Minibinder Mutations against a Chloroflexota Response Regulator

Target, a response regulator from Chloroflexota (possibly one domain of it): MAKILLVEDDALIRDLIAYRLQNHHFDVVAASDGKEGVLLAKSENPDLILMDMRMPIMDGWEATEQIKTWPPTATIPIIALTAQSAAIVGQREMSVSYDGYAQKPVEFKRLLTQIESLIQQRIVA
Starting minibinder, the first reference: SPYPPLTPEEEKDMEKIEAIQAEYTRKMRKVRGDDSPAGKRLQAELFRKHVALLKANPLMAEALADL

Computed backbone of the complex, before any changes:
């Protein structure tokens, strides 16, 4: 059973996405901010991370950079969740990049396809 | 602008969504982590109630149609 780390500060959105993922046979670990997300990425070693971009304490760009520059977690695929367009998300200057993108409100079928594809690519690699 | 502007009607619908999310957060904080059968039942009831409220909102209806 693949493990997904969900990093989302809104409790209802977090519970909603977790519920749908669990119904699709994923093990879900949830974080409510980017700092907790980084800690859980290291301790839980998930197969994929869903990362909200706007969060208190540490935003999704900062969390992604920490995860992607730390070798034990650097290969974990990260899908950015955002109310902003892909063009806006990609404009922030970073030394690393996201592996996928989903705009809110999340179209779950498309998100699920991305999740499955990215996990499969990592397994084969 | 990176966002298309919301119409006045959509702004009211977004305010309702935000209120639903805030109320869920407040109520769930009181019961989150209670793994007893009663605690799990209360958490499931809160979730179902608030999902139903979101589904009634035009901005969320398509995204949640499969729930």
């Amino acid at each position: 059973m693949a493990k997904i780390l969900l990093v989302e500060d809104d409790a209802l959105i977090r519970d909603l996405i977790a519920y749908r993922l669990q119904n699709h046979h994923f093990d879900v670990v949830a974080a409510s901010d980017g700092k907790e997300g980084v800690l859980l990425a290291k301790s839980e070693n998930p197969d994929l991370i869903l990362m909200d971009m706007r969060m208190p304490i540490m935003d999704g760009w900062e969390a992604t950079e920490q995860i992607k520059t730390w070798p034990p977690t650097a290969t974990i695929p990260i899908i950015a969740l955002t109310a902003q367009s892909a063009a806006i998300v990609g404009q922030r200057e970073m030394s690393v990049s996201y592996d996928g993108y989903a705009q809110k409100p999340v179209e779950f079928k498309r998100l699920l396809t991305q999740i499955e594809s990215l996990i499969q690519q990592r397994i084969v690699a | 602008s990176p966002y298309p502007p919301l119409t006045p009607e959509e702004e009211k619908d977004m305010e309702k969504i935000e209120a639903i999310q805030a109320e869920y957060t407040r109520k769930m904080r009181k019961v989150r982590g209670d793994d007893s059968p009663a605690g799990k039942r209360l958490q499931a009831e809160l979730f179902r109630k608030h999902v139903a409220l979101l589904k009634a909102n035009p901005l969320m209806a398509e995204a949640l149609a499969d729930l």

The structures and the binding effects described here are all computed, not measured, and any of them could be wrong.

1. Explain how mutating proline 2 to leucine, tyrosine 24 to arginine and leucine 59 to isoleucine together changes binding to the target. Prediction: It erodes binding, and by a large margin. In the reference, Tyr24 on the binder's first helix lies against the target's Ala11, Leu12 and Asp15 and hydrogen-bonds to Asp15. Pro2 and Leu59, both in loops, only graze the target's Ile88 and Pro105. The variant has no trustworthy modelled placement, so its new contacts cannot be read. Arginine could suit the acidic Asp15, but it has no aromatic ring to cover Ala11 and Leu12, which may be part of the loss. The three mutations came together, so none can be blamed alone. The starting design remains the reference.

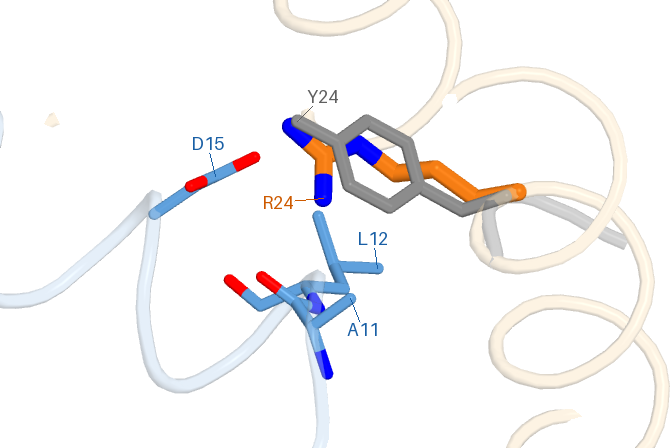
Tyrosine 24 to arginine, laid onto the earlier design's pose, with the old side chain in gray, the new one in orange and the target's Ala11, Leu12 and Asp15 in blue. Only one of the repeated predictions is pictured each time, with dashes for its possible hydrogen bonds; the text follows the consensus of the predictions, so the two can differ.

2. Does changing alanine 63 to lysine and leucine 67 to aspartate make this binder a better binder? Prediction: No, a far worse one. Both residues sit in the loop that ends the binder. In the reference, the backbone of Ala63 hydrogen-bonds to the target's Arg20 while its small side chain rests on Pro105, and Leu67 lies against Arg20. The model cannot settle on a pose for the variant. Aspartate might be expected to attract Arg20, so charge alone does not account for the result; the long lysine may simply be too bulky where alanine fitted. The pair was tried only together, and the reference stays unchanged.

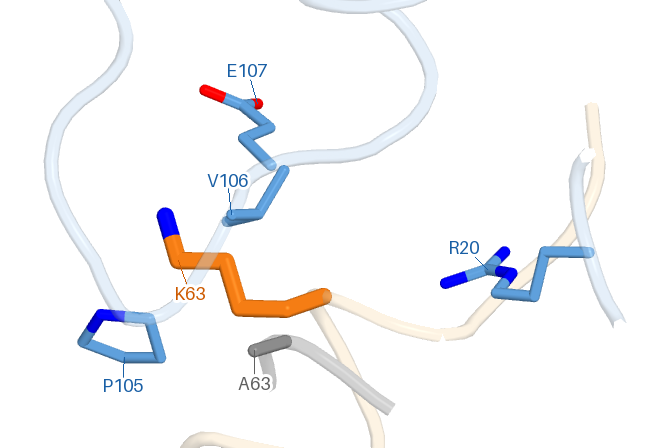
Alanine 63 to lysine, shown with the target's Arg20, Pro105, Val106 and Glu107.

3. What verdict would you give tyrosine 24 to methionine with threonine 25 to leucine for binding the target? Prediction: Strongly unfavourable; binding goes down a long way. Tyr24 has the same role as before, covering the target's Ala11, Leu12 and Asp15 and hydrogen-bonding to Asp15, while its neighbour Thr25 just reaches Ala11. No reliable pose emerges for the variant. Methionine is greasy enough for Ala11 and Leu12, but it lacks both the aromatic ring and the hydroxyl of tyrosine, a plausible reason for the drop. Leucine 25 may contribute too, since the two changes are not separated. The reference is kept.

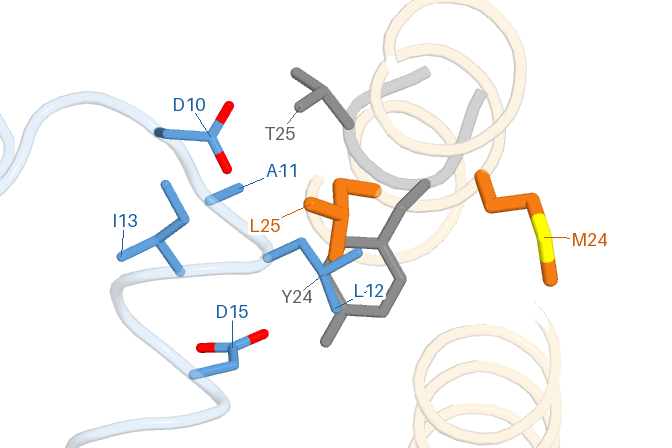
Tyrosine 24 to methionine and threonine 25 to leucine, laid onto the earlier design's pose near the target's Asp10, Ala11, Leu12, Ile13 and Asp15.

4. Explain how leucine 64 to lysine changes binding to the target. Prediction: It erodes binding severely. Leu64, in the binder's closing loop, nestles against the target's Leu16 in the reference, one greasy side chain against another. With lysine there, the modelled complex is no longer dependable. This is a single mutation, so the loss belongs to it: a charged side chain is probably a poor partner for Leu16. The reference does not change.

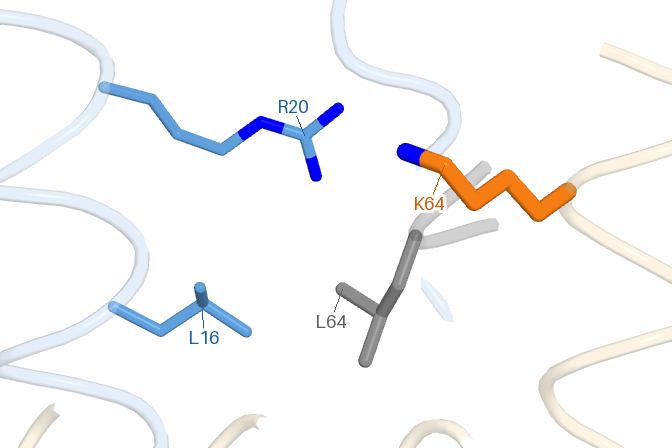
Leucine 64 to lysine, laid onto the earlier design's pose, with the target's Leu16 and Arg20.

5. Does glutamate 10 to glutamine make this binder a better binder? Prediction: Yes, it does. Residue 10 is on the first helix and has no lasting contact with the target, either as glutamate or as glutamine. The mutation swaps a negative charge for a neutral, polar side chain of similar size. The contacts do not explain the gain; any effect would have to be indirect. Gln10 is carried forward, and the design containing it becomes the reference.

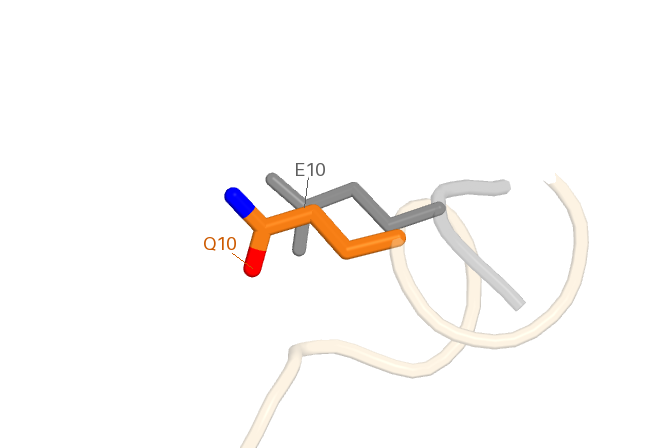
Glutamate 10 to glutamine, with no target residue close enough to be drawn.

6. What verdict would you give phenylalanine 47 to methionine for binding the target? Prediction: Highly unfavourable; binding drops sharply. In the reference, Phe47 on the second helix presses against the target's Asp15, Leu16 and Tyr19. The methionine variant yields no pose worth trusting. Methionine is also greasy, so hydrophobic character by itself seems insufficient here. The likelier loss is the flat aromatic ring, which suits Leu16 and Tyr19. The mutation was made alone, so the effect is its own, and the reference keeps Phe47.

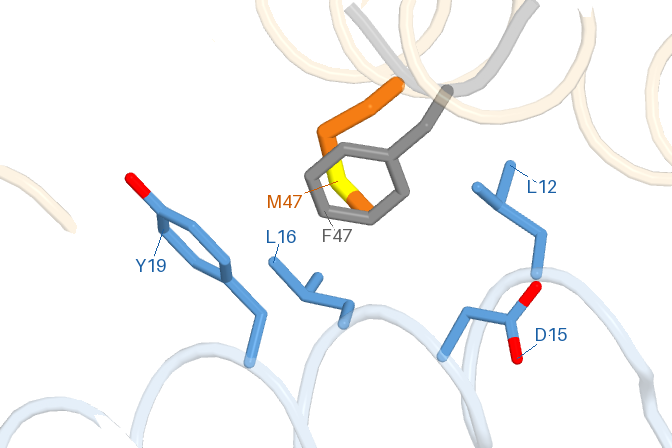
Phenylalanine 47 to methionine, laid onto the earlier design's pose, with the target's Leu12, Asp15, Leu16 and Tyr19.

7. Explain how proline 37 to arginine changes binding to the target. Prediction: It erodes binding heavily. Pro37 is at the start of the second helix and has no lasting contact with the target in the reference. The variant's placement is too uncertain to interpret. Lost contacts therefore cannot explain the result. Proline is rigid and arginine flexible, so the change may disturb the binder's own shape, though that is only an inference. The reference retains Pro37.

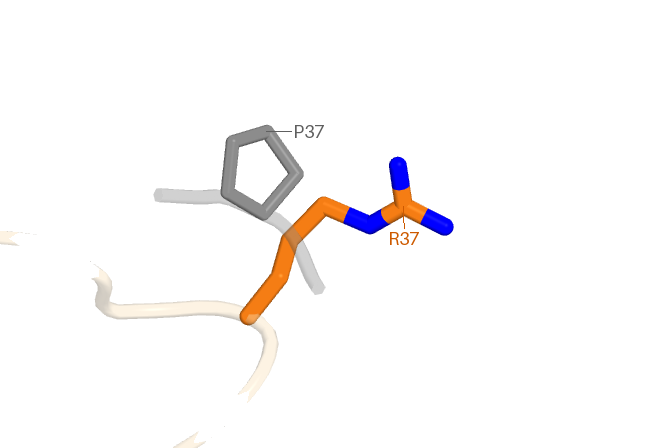
Proline 37 to arginine, laid onto the earlier design's pose, with no target residue close enough to be drawn.

8. Does combining isoleucine 20 to tryptophan, threonine 25 to isoleucine and phenylalanine 47 to asparagine make this binder a better binder? Prediction: No, a much worse one. Ile20 and Thr25 on the first helix have only marginal contact with the target's Leu12 and Ala11, respectively. Phe47 does more, covering Asp15, Leu16 and Tyr19. Confidence in the modelled pose collapses for the variant. Asparagine is small and polar, so it would probably cover Leu16 and Tyr19 poorly, but the bulky tryptophan or the isoleucine could also do harm. The three effects cannot be separated, and the reference stands.

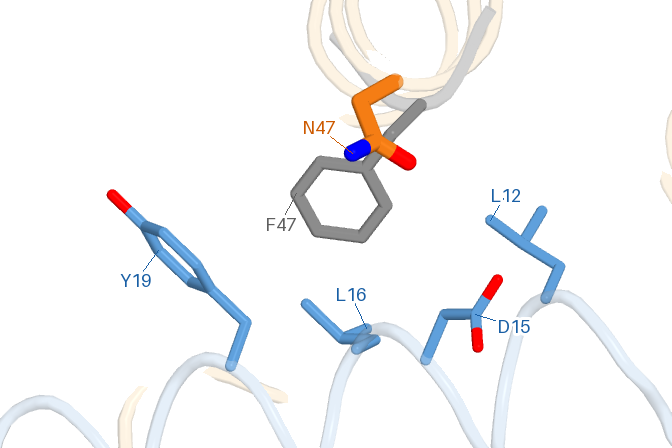
Phenylalanine 47 to asparagine, laid onto the earlier design's pose, with the target's Leu12, Asp15, Leu16 and Tyr19.

9. What verdict would you give glutamate 23 to aspartate with lysine 27 to glutamate for binding the target? Prediction: Favourable; binding goes up. Both positions are on the first helix, and neither has a steady target contact before or after the change. The first mutation shortens an acidic side chain, while the second reverses a charge from positive to negative. Nothing in the contacts accounts for the gain, and the two mutations share whatever credit is due. Asp23 and Glu27 join Gln10 in the new reference.

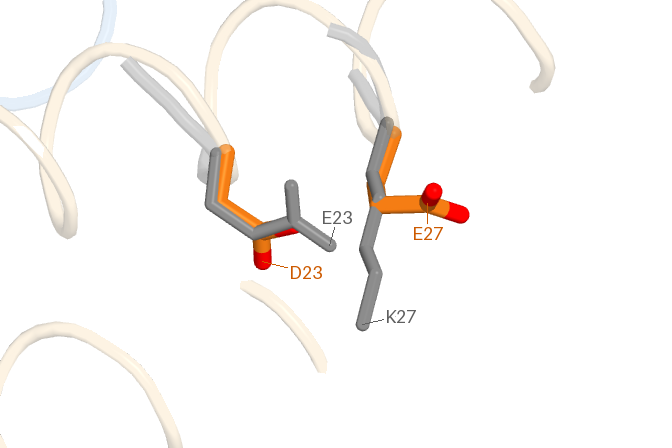
Glutamate 23 to aspartate and lysine 27 to glutamate, with no target residue close enough to be drawn.

10. Explain how glutamine 21 to tyrosine, arginine 32 to glutamine and methionine 60 to glutamine together change binding to the target. Prediction: They erode binding drastically. In the reference, Gln21 on the first helix hydrogen-bonds to the target's Asp10, and Met60 in a loop lies against Pro105. Arg32, also in a loop, forms a salt bridge with Asp15 despite sitting near the like-charged Arg14. The variant is left without a credible pose. Glutamine 32 is uncharged and cannot keep that salt bridge, which may matter, but the other two changes are equally open to suspicion. The reference is unaltered.

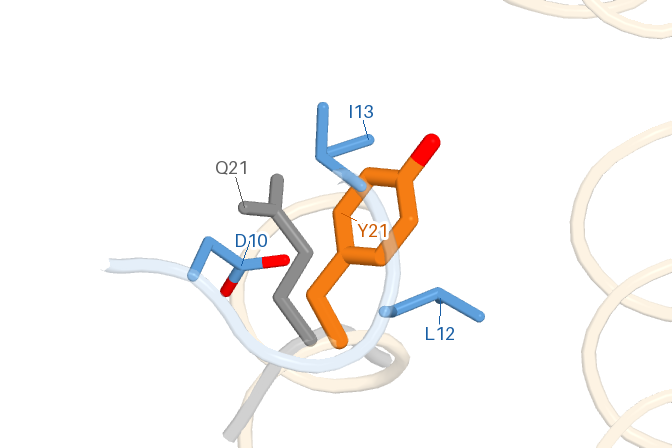
Glutamine 21 to tyrosine, laid onto the earlier design's pose, with the target's Asp10, Leu12 and Ile13.

11. Does histidine 50 to phenylalanine make this binder a better binder? Prediction: No, a worse one. Residue 50, on the second helix, rests against the target's Leu12 both as histidine and as phenylalanine. The modelled difference appears elsewhere: Gln21 on the first helix loses its hydrogen bond to Asp10. That loss may explain the decline, although how a change at residue 50 would cause it is unclear. Greasier packing on Leu12 does not compensate. The reference keeps His50.

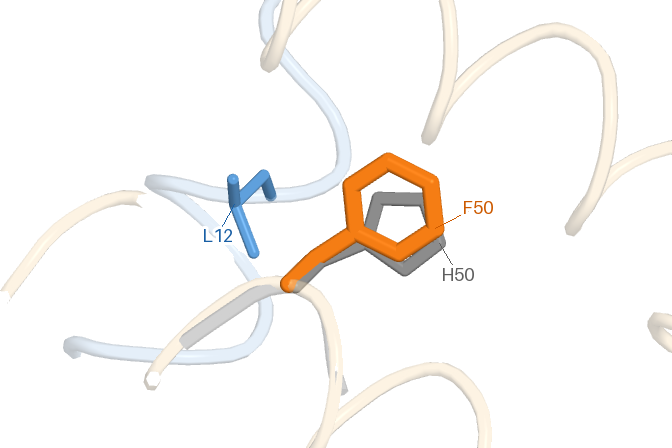
Histidine 50 to phenylalanine, with the target's Leu12.

12. What verdict would you give isoleucine 20 to threonine for binding the target? Prediction: Unfavourable; binding goes down. Ile20 on the first helix touches the target's Leu12 only lightly, and Thr20 does much the same. Threonine is more polar, so it may be a less comfortable neighbour for Leu12, but the nearly unchanged contact explains little. The reference keeps Ile20.

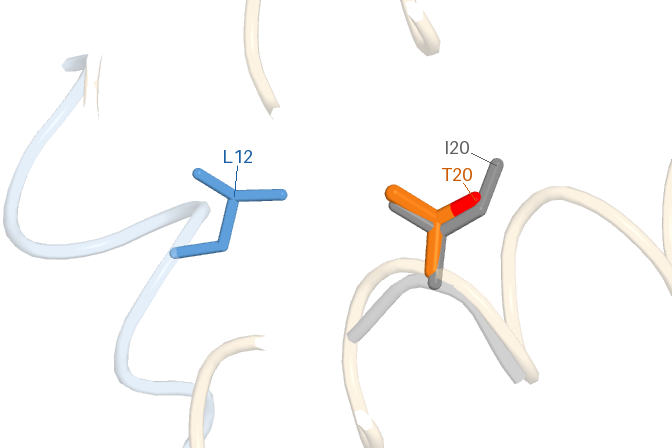
Isoleucine 20 to threonine, with the target's Leu12.

13. Explain how aspartate 66 to glutamate changes binding to the target. Prediction: It leaves binding about as it is. In the reference, Asp66 in the closing loop forms a salt bridge with the target's Arg20. The longer Glu66 instead pairs with Lys109 and lies against it, while the binder's neighbouring Leu67 gains contact with Tyr19. One acid-to-base pairing replaces another, which may be why the result is level. With no clear gain, the reference retains Asp66.

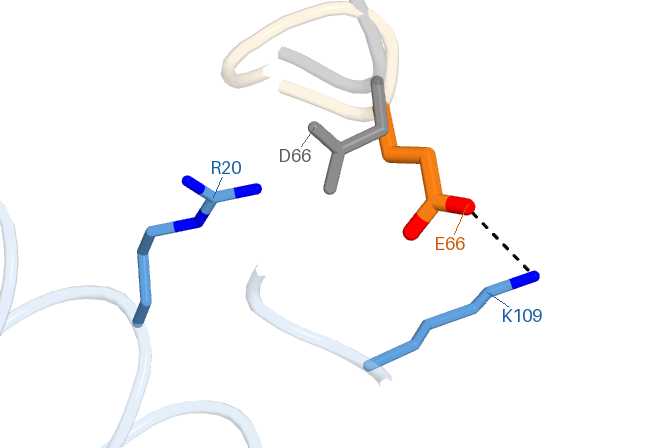
Aspartate 66 to glutamate, with the target's Arg20 and Lys109.

14. Does combining proline 2 to glutamine, phenylalanine 47 to lysine and valine 51 to leucine make this binder a better binder? Prediction: No, a far poorer one. Phe47 covers the target's Asp15, Leu16 and Tyr19 in the reference. Val51, on the same helix, makes only slight contact with Leu12 and Leu16, and Pro2 has no steady contact. The model offers no firm placement for the variant. Lysine could attract Asp15 but brings no aromatic ring for Leu16 and Tyr19, a possible cause. Still, the three changes arrive together, and the reference remains as it was.

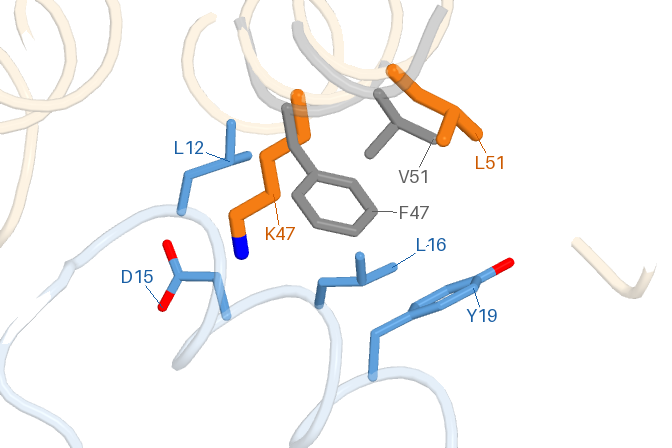
Phenylalanine 47 to lysine and valine 51 to leucine, laid onto the earlier design's pose, with the target's Leu12, Asp15, Leu16 and Tyr19.

15. What verdict would you give isoleucine 17 to valine, glutamine 21 to lysine and methionine 60 to tyrosine together for binding the target? Prediction: Favourable; binding goes up. Residue 17 on the first helix has no steady target contact in either form. At position 21, the hydrogen bond to the target's Asp10 disappears, but lysine lies against both Asp10 and Ile13. At position 60, tyrosine keeps the contact with Pro105 and adds Ile13. Lysine's positive charge suits acidic Asp10, and tyrosine's ring offers a broad surface to Ile13 and Pro105, so either may help; the shares are unknown. Val17, Lys21 and Tyr60 all enter the new reference.

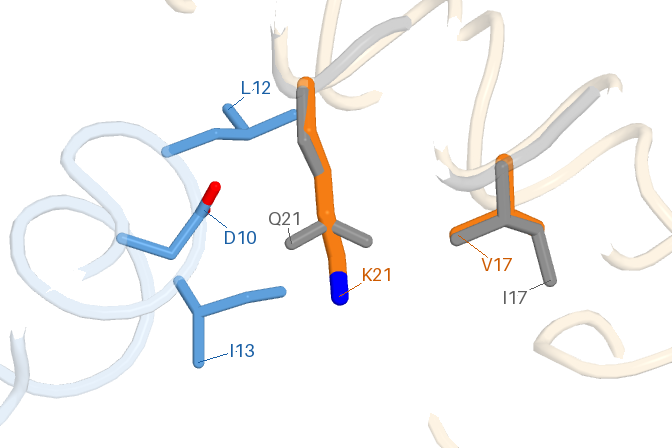
Glutamine 21 to lysine and isoleucine 17 to valine, with the target's Asp10, Leu12 and Ile13.

16. Explain how lysine 21 to arginine, tyrosine 24 to aspartate and aspartate 66 to asparagine together change binding to the target. Prediction: They erode binding by a wide margin. In the reference, Lys21 lies against the target's Asp10 and Ile13, Tyr24 covers Ala11, Leu12 and Asp15 with a hydrogen bond to Asp15, and Asp66 forms a salt bridge with Arg20. The variant's pose cannot be relied on. Aspartate 24 would put a negative charge near acidic Asp15 and remove the aromatic ring, a likely problem. Asparagine 66 also gives up the charge that pairs with Arg20, and the trial does not divide the blame. The reference stays as it was.

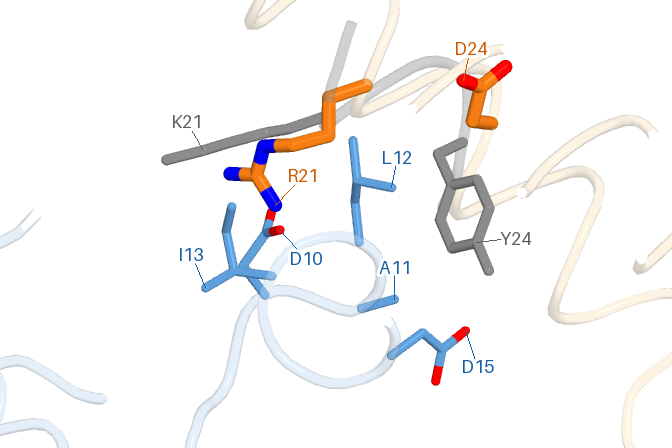
Lysine 21 to arginine and tyrosine 24 to aspartate, laid onto the earlier design's pose, with the target's Asp10, Ala11, Leu12, Ile13 and Asp15.

The best design overall is therefore the reference from trial 15, carrying Gln10, Val17, Lys21, Asp23, Glu27 and Tyr60. It is predicted to bind far better than the starting design, with a confident modelled interface.

Final design: SPYPPLTPEQEKDMEKVEAIKADYTREMRKVRGDDSPAGKRLQAELFRKHVALLKANPLYAEALADL

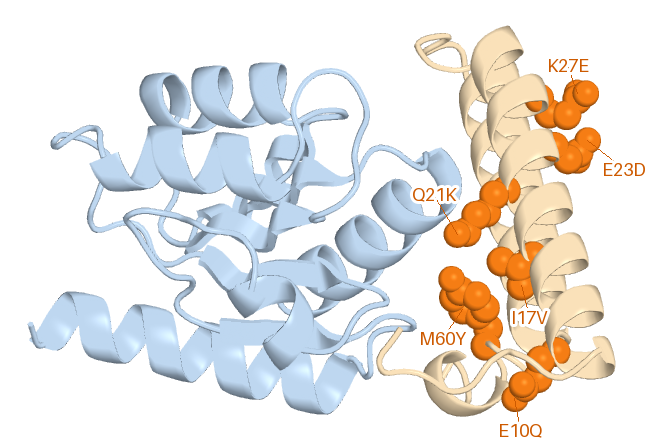
The whole final complex, with the target in pale blue, the binder in pale orange and the side chains that differ from the start as orange spheres.

What does this target want from a binder? The predictions favor an aromatic side chain at position 47, against the target's Asp15, Leu16 and Tyr19. Methionine alone fails there, and asparagine and lysine fail in combinations. They also favor keeping tyrosine at position 24, against Ala11, Leu12 and Asp15; arginine, methionine and aspartate all appear in failed variants, though never alone. Position 64 needs a greasy side chain for Leu16, and lysine is best avoided.

Charge matters around this core. Lysine at 21 suits Asp10, and tyrosine at 60 suits Ile13 and Pro105, but their benefits were predicted jointly. An acid at 66 can pair with Arg20 or, if longer, with Lys109. Arginine at 32 pairs with Asp15 and is sensibly kept, although its replacement was never tested alone. The same caution applies to small alanine at 63 and greasy leucine at 67.

At the edges of the contact with Leu12, histidine at 50 and isoleucine at 20 are favored over the single replacements tried. Finally, positions without target contact still count: proline at 37 is worth keeping, while the changes at 10 and, as a pair, at 23 and 27 are predicted to help for reasons the contacts do not show.